# Tuning a minibinder against a PTS EIIA domain

The target is a PTS EIIA type-2 domain-containing protein from an Elusimicrobiota bacterium.

Target sequence: MLPFFPDKKDPPPPALGTPENLSAKVPGLVRPKKVRISKILSEDLVIRAPEGVGKNELIELLVNRLCESKGLKDPRLFLAKVLEREQGISTTLDTGLSLPHARTDSIKNIVAALALAPKGIVDPKQSDLTIKLMFLFFSSNRSEMLPLHLQLLRGVSSLFQPSLIEQLSAASNPAAALEIIRKVEAQ

Starting binder: QLSIKFLSQLIDYLEVEYEKAKKAKEEIIKKSKGESPKDRKRIKELEQEMQDYRDMINFFKQERKRAQQ

Computed backbone of the complex, before any changes:
Amino acid sequence: MLPFFPDKKDPPPPALGTPENLSAKVPGLVRPKKVRISKILSEDLVIRAPEGVGKNELIELLVNRLCESKGLKDPRLFLAKVLEREQGISTTLDTGLSLPHARTDSIKNIVAALALAPKGIVDPKQSDLTIKLMFLFFSSNRSEMLPLHLQLLRGVSSLFQPSLIEQLSAASNPAAALEIIRKVEAQ
Amino acid sequence: QLSIKFLSQLIDYLEVEYEKAKKAKEEIIKKSKGESPKDRKRIKELEQEMQDYRDMINFFKQERKRAQQ
Repeated sequence: MLPFFPDKKDPPPPALGTPENLSAKVPGLVRPKKVRISKILSEDLVIRAPEGVGKNELIELLVNRLCESKGLKDPRLFLAKVLEREQGISTTLDTGLSLPHARTDSIKNIVAALALAPKGIVDPKQSDLTIKLMFLFFSSNRSEMLPLHLQLLRGVSSLFQPSLIEQLSAASNPAAALEIIRKVEAQ
Repeated sequence: QLSIKFLSQLIDYLEVEYEKAKKAKEEIIKKSKGESPKDRKRIKELEQEMQDYRDMINFFKQERKRAQQ
């Protein structure tokens, strides 16, 4: 009886499988629970950008508001993390959405703040783009939290399309803006 | 459905993050050959992160391919 070697050219049957063979499911990214953006925001974490504010100044305003609201003690640490992140590929999308974000060891759960900028803020790295809405968020650096971070990134990007940004621009106060978000998410 | 331009921006961002994780893993192997329990744990974490990034990149590439039809 000769033992035989598996032929490397013969594909094995899919078992617990390669991702390509399980195309319907991605284990780390197909967790049942969807991130609800209206659940991670609160009224005190939705603001209107002051007139004339620049991109980095608005990021700092949101970081300060977020740290005050969540009792986070070192806003300079969070600001340094997100500004370092902003040195890379810009997070300003052609829809008018800006997504400044970073991962940090200083938190356990996602924290986020939102700014409405209906008059637009020029992105200094992309002069043909204007920021109409900024969604700033931080995620934990723990590797098991990366799928949730990516689901939030996907969810925010899908949610804040130009039509929603326009509706939010008309909101008279933070509670109204948050209710608009809640209704769109419920759909 | 997201636009082709937006999907391309997002894919590019995720590929940069993938490469950062890959480089962090390579630095651990180069520096210490991955021998300590701390280093072995960190390498496994980075390998899982690389897989999570690749899965999301592939998902958005499929979305872009559909949008181009």

None of these binders has been made or tested, so all structures and binding effects are predictions.

## 1. Positions 20 and 49

The binder takes K to W at position 20, in helix 1, and E to N at position 49, in helix 2. K20 has no lasting target contact, while E49 forms a salt bridge with target R103, hydrogen-bonds to S143 and rests against L146.

When both substitutions are introduced, predicted binding is greatly weakened, and the starting binder remains the working design. The variant cannot be placed reliably. Losing the charge near R103 may matter, but W20 could also contribute.

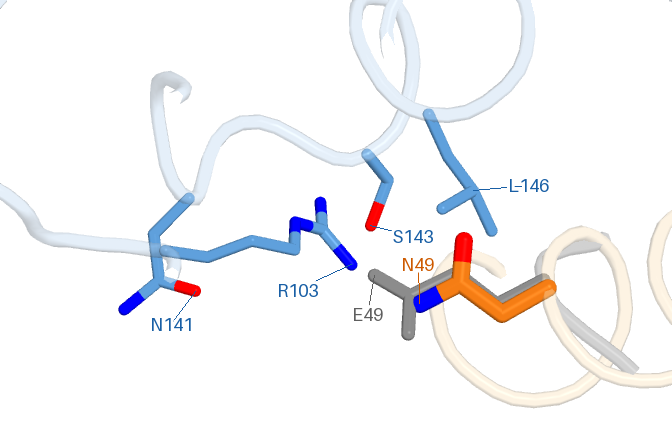
E to N at position 49, overlaid on the earlier pose, with the old side chain gray, the new one orange and target R103, S143 and L146 blue. The close-ups each come from a single predicted structure, whose polar contacts are dashed; only those that persist from model to model count as bonds in the text.

## 2. Positions 5 and 59

Next come K to R at position 5, in helix 1, and F to Y at position 59, in helix 2. K5 touches target D94, and F59 lies against target R154.

This variant is predicted to engage the target more strongly, and becomes the working design. R5 hydrogen-bonds to target Q126, pairs with D128 and touches L129, while Y59 keeps target R154 and adds L29. Arginine's broad charged tip plausibly suits that polar loop, though either substitution could be responsible.

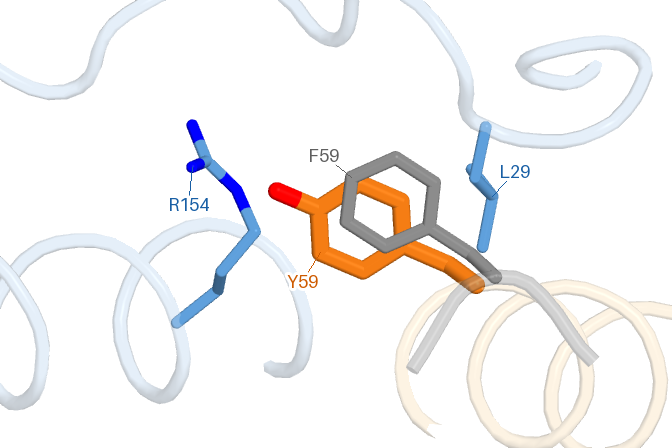
F to Y at position 59, beside target L29 and R154.

## 3. Position 49

E to D at position 49 shortens an acid that now contacts target S143 and L146.

Binding is expected to fall sharply relative to the working design. D49 keeps both partners, losing only some packing against S143. Shorter reach may hurt in this pose, but the contacts hardly explain so large a drop.

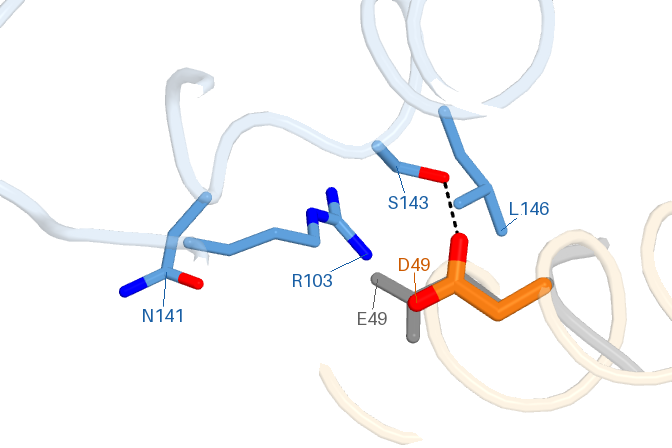
E to D at position 49, near target R103, S143 and L146.

## 4. Positions 16 and 49

V to A at position 16 trims a helix 1 residue that grazes target I89. E to M at position 49 replaces the acid bonded to target S143.

Edited this way, the binder is predicted to bind less strongly. The pose shifts, A16 loses touch, and M49 lies against target S143 and L146 without the hydrogen bond. Either loss could count.

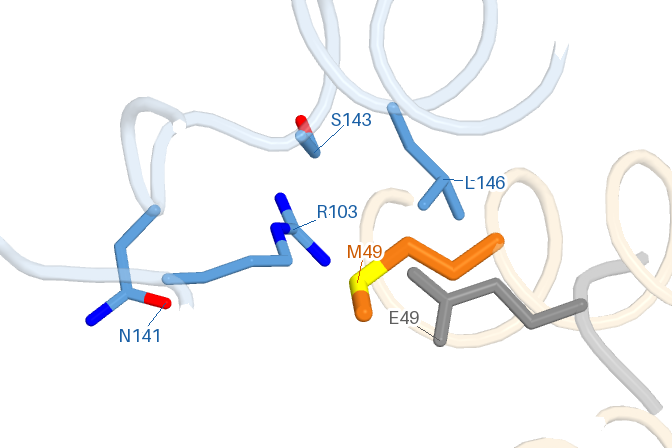
E to M at position 49, near target R103, S143 and L146.

## 5. Positions 1 and 2

The binder's opening loop takes Q to M at position 1 and L to V at position 2. Both old residues brush target Q161, and L2 also skims S157 and S158.

As a result, predicted affinity is essentially neither gained nor lost, and neither substitution is kept. The new contacts are similarly faint, probably too faint to matter.

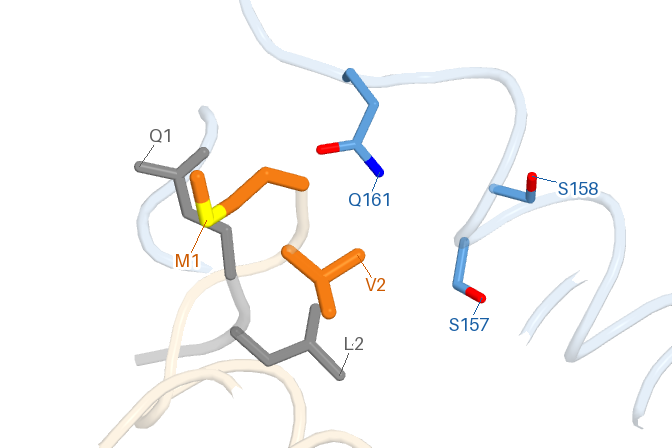
Q to M at position 1 and L to V at position 2, near target S157, S158 and Q161.

## 6. Positions 31 and 49

K to E at position 31 reverses a helix 1 charge with no regular target partner. It accompanies E to D at position 49, where glutamate meets target S143 and L146.

On this prediction, the pair would make binding much weaker. D49 keeps both partners, E31 finds none, and the backbone of binder E45 gains a hydrogen bond to target S143. Given variant 3, aspartate is the likelier cause.

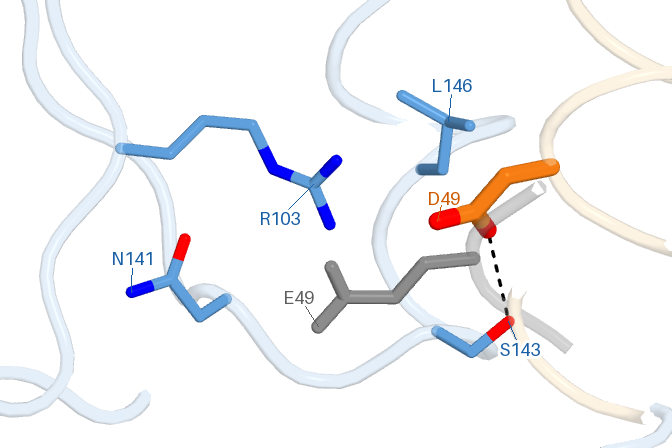
E to D at position 49, among target R103, N141, S143 and L146.

## 7. Position 49

Y is the next side chain tried here: E to Y at position 49 puts a ring where the acid contacts target S143 and L146.

When it enters the working design, modelled binding is severely weakened, and no dependable pose emerges. A bulky, neutral ring probably fits poorly at this partly polar site.

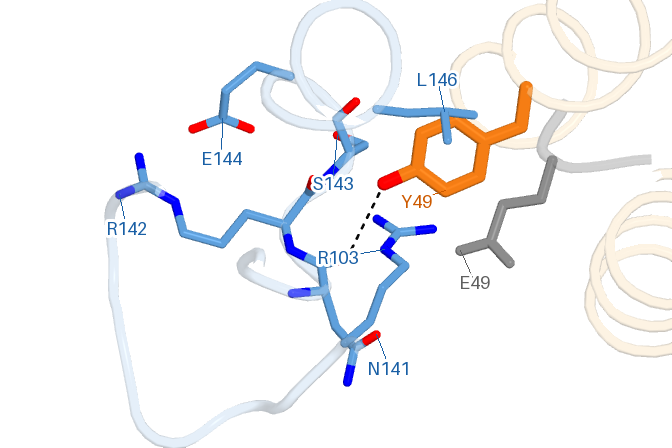
E to Y at position 49, near target R103, S143, E144 and L146.

## 8. Positions 2 and 49

L to I at position 2 joins E to L at position 49. L2 grazes target S157, S158 and Q161, while E49 hydrogen-bonds to target S143.

The variant is predicted to engage the target far less strongly, and its placement is uncertain. Position 2 tolerates valine, so suspicion falls on L49, whose side chain cannot hydrogen-bond.

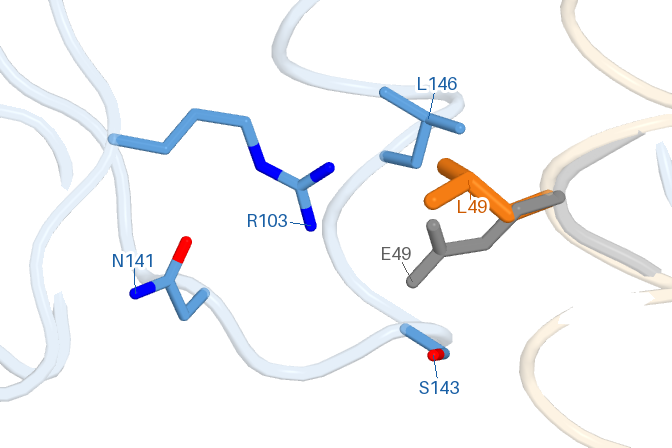
E to L at position 49, overlaid on the earlier pose beside target R103, S143 and L146.

## 9. Position 9

Q to M at position 9 replaces a helix 1 amide that hydrogen-bonds to target Q126 and the backbone of T92.

Binding is expected to increase, and M9 is carried forward. It nestles against target L93 as the pose shifts. Binder F6 gains target L97 and L99, and binder R5 trades target D128 for D94. Better hydrophobic packing apparently outweighs the lost hydrogen bonds, including those from binder S3 and Y13 to target D94 and H101.

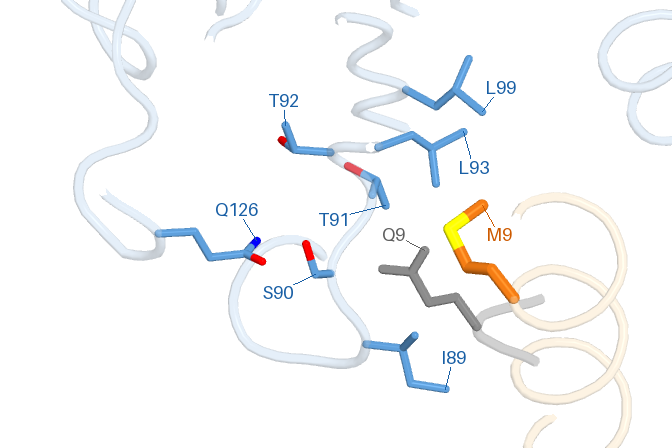
Q to M at position 9, near target T92, L93 and Q126.

## 10. Positions 49 and 52

Helix 2 takes E to D at position 49 and D to S at position 52. E49 contacts target S143 and L146, while D52 skims target L146, P147 and L150.

With these substitutions, the binder is predicted to bind less strongly. In a shifted pose, D49 keeps both partners, S52 loses target P147, and binder Y59 reaches target P32. These small differences give no clear explanation.

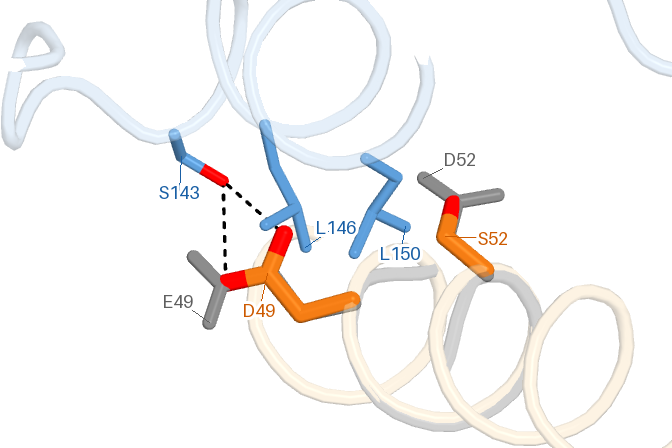
E to D at position 49 and D to S at position 52, with the old binder overlaid on the new pose beside target S143, L146 and L150.

## 11. Positions 9 and 52

This variant combines M to K at position 9 with D to L at position 52. M9 rests on target L93, and D52 lightly touches target L146, P147 and L150.

As a result, much predicted affinity is lost. L52 packs more closely on those partners, but the pose shifts, K9 hydrogen-bonds to target T92 and Q126, and binder F6 leaves target L97 and L99. Lysine may undo methionine's hydrophobic seating, although L52 could share the blame.

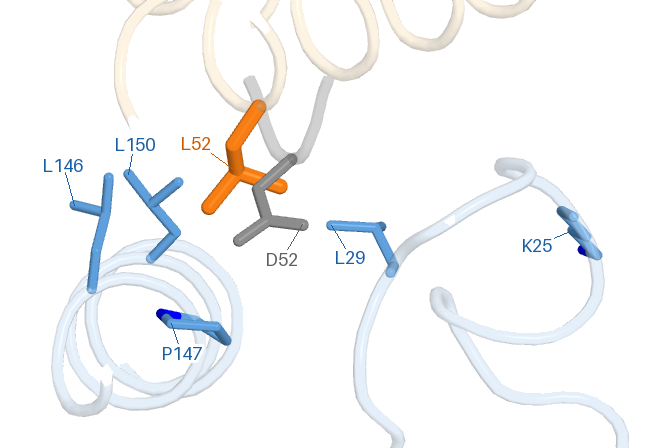
D to L at position 52, near target L146, P147 and L150.

## 12. Positions 6 and 49

F to T at position 6, in helix 1, accompanies E to D at position 49. F6 sits among target L93, L97, L99, V156 and S157, while E49 contacts target S143 and L146.

On this prediction, the pair would make binding stronger, and both join the working design. The pose shifts: T6 keeps target L93 and hydrogen-bonds to D94's side chain and backbone, while D49 adds a salt bridge to target R103. Binder S3 and R5 regain target D94 and D128, respectively. Perhaps the smaller threonine reseats the binder so that aspartate can reach R103, but neither substitution is isolated in this background.

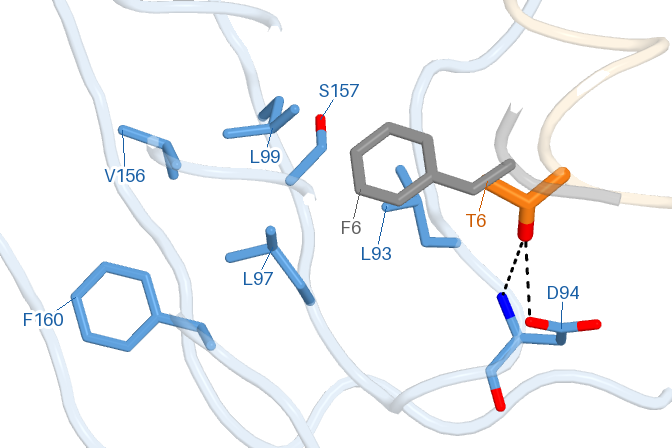
F to T at position 6, near target L93, D94, L97 and L99.

## 13. Position 60

F to Y at position 60 adds a hydroxyl to a helix 2 ring lying against target R154.

When it is introduced, predicted binding is essentially unchanged, so F60 stays. Y60 makes the same contact, suggesting that the ring does the work.

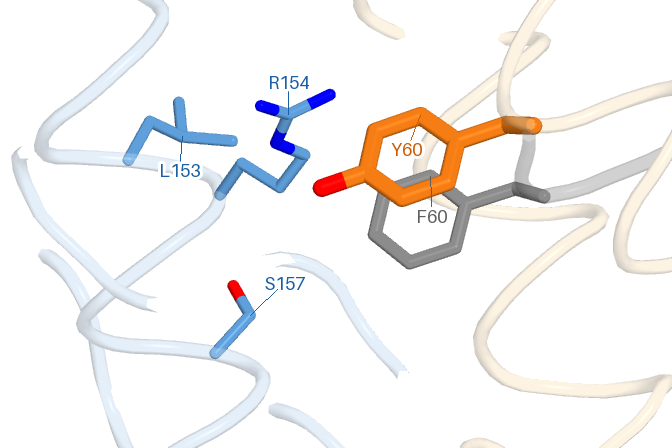
F to Y at position 60, beside target L153, R154 and S157.

## 14. Position 48

Q to M at position 48 changes a helix 2 residue that only grazes target S143.

The variant is predicted to engage the target about as strongly as the working design, and is set aside. M48 makes the same glancing contact, probably leaving little surface to bury.

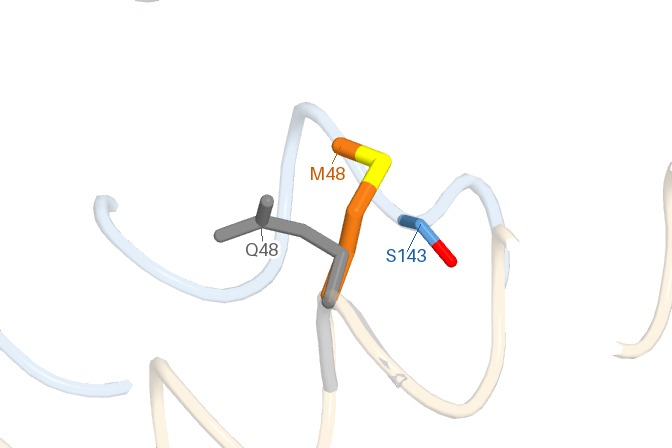
Q to M at position 48, with the old binder overlaid on the new pose beside target S143.

## 15. Positions 5 and 17

Helix 1 takes R to F at position 5 and E to Y at position 17. R5 engages target Q126, D128 and L129, while E17 brushes target R85.

Binding is expected to decrease. F5 leans on target D94, Y17 remains peripheral, and binder E45 loses its backbone bond to target S143. Losing arginine's salt bridge and hydrogen bond is a plausible cause.

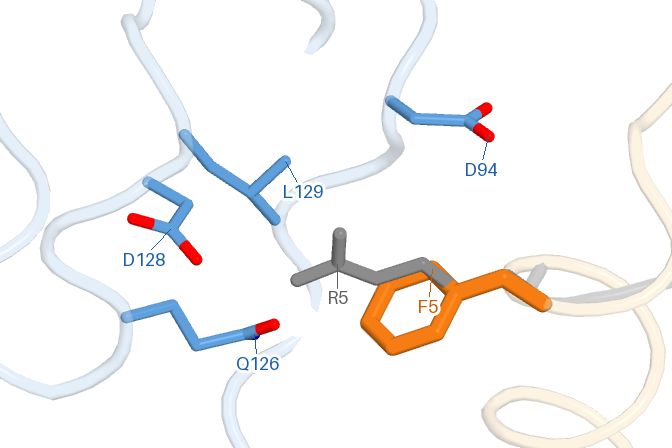
R to F at position 5, near target D94, Q126, D128 and L129.

## 16. Positions 10 and 55

L to N at position 10, in helix 1, comes with D to Q at position 55, in helix 2. L10 skims target S157, and D55 has no persistent partner.

So edited, the binder is predicted to bind less strongly. N10 brushes target L93 and S157, and Q55 meets target G28. The shifted pose may be the problem: binder T6 loses its bond to target D94's backbone, and binder M9 trades target I89 and T91 for Q126.

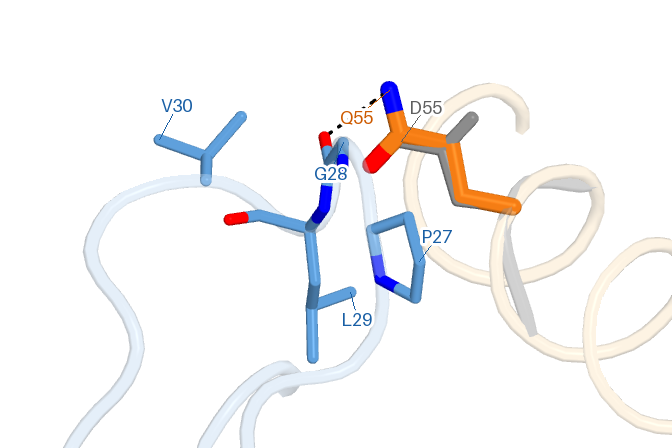
D to Q at position 55, with the old binder overlaid on the new pose beside target P27, G28 and L29.

## What the predictions favor

The best design is variant 12, predicted to bind far better than the start. Its new residues are R5, T6, M9, D49 and Y59.

Final binder: QLSIRTLSMLIDYLEVEYEKAKKAKEEIIKKSKGESPKDRKRIKELEQDMQDYRDMINYFKQERKRAQQ

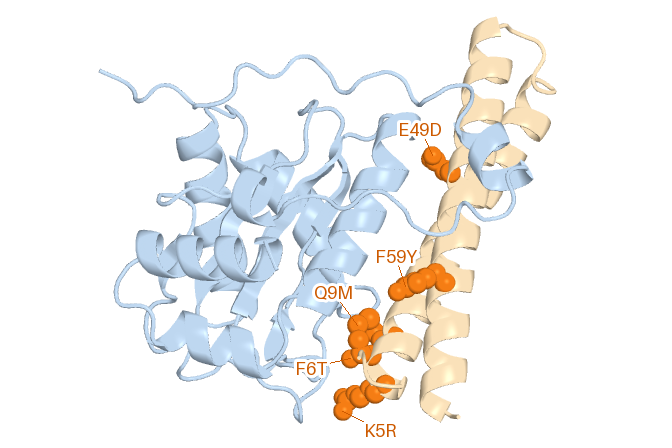
The final complex, with the target pale blue, the binder pale orange and the changed side chains as orange spheres.

On helix 1, the predictions favor arginine at position 5 for target Q126 and D128, and a small hydrogen-bonding residue at 6 for target D94, at least alongside binder D49. Position 9 prefers hydrophobic methionine to glutamine or lysine against target I89, T91 and L93. Binder Y13, never varied, spans target R85, H101 and L153.

On helix 2, binder Y53 and M56, also unvaried, cover target L150, while rings at 59 and 60 lie against target R154. Position 49 favors an acid near target R103 and S143, with aspartate succeeding only alongside binder T6.

The predictions argue against neutral residues at 49 and against giving up R5's polar contacts. They offer little reward for the changes tried at the fringe, at positions 1, 2 and 48.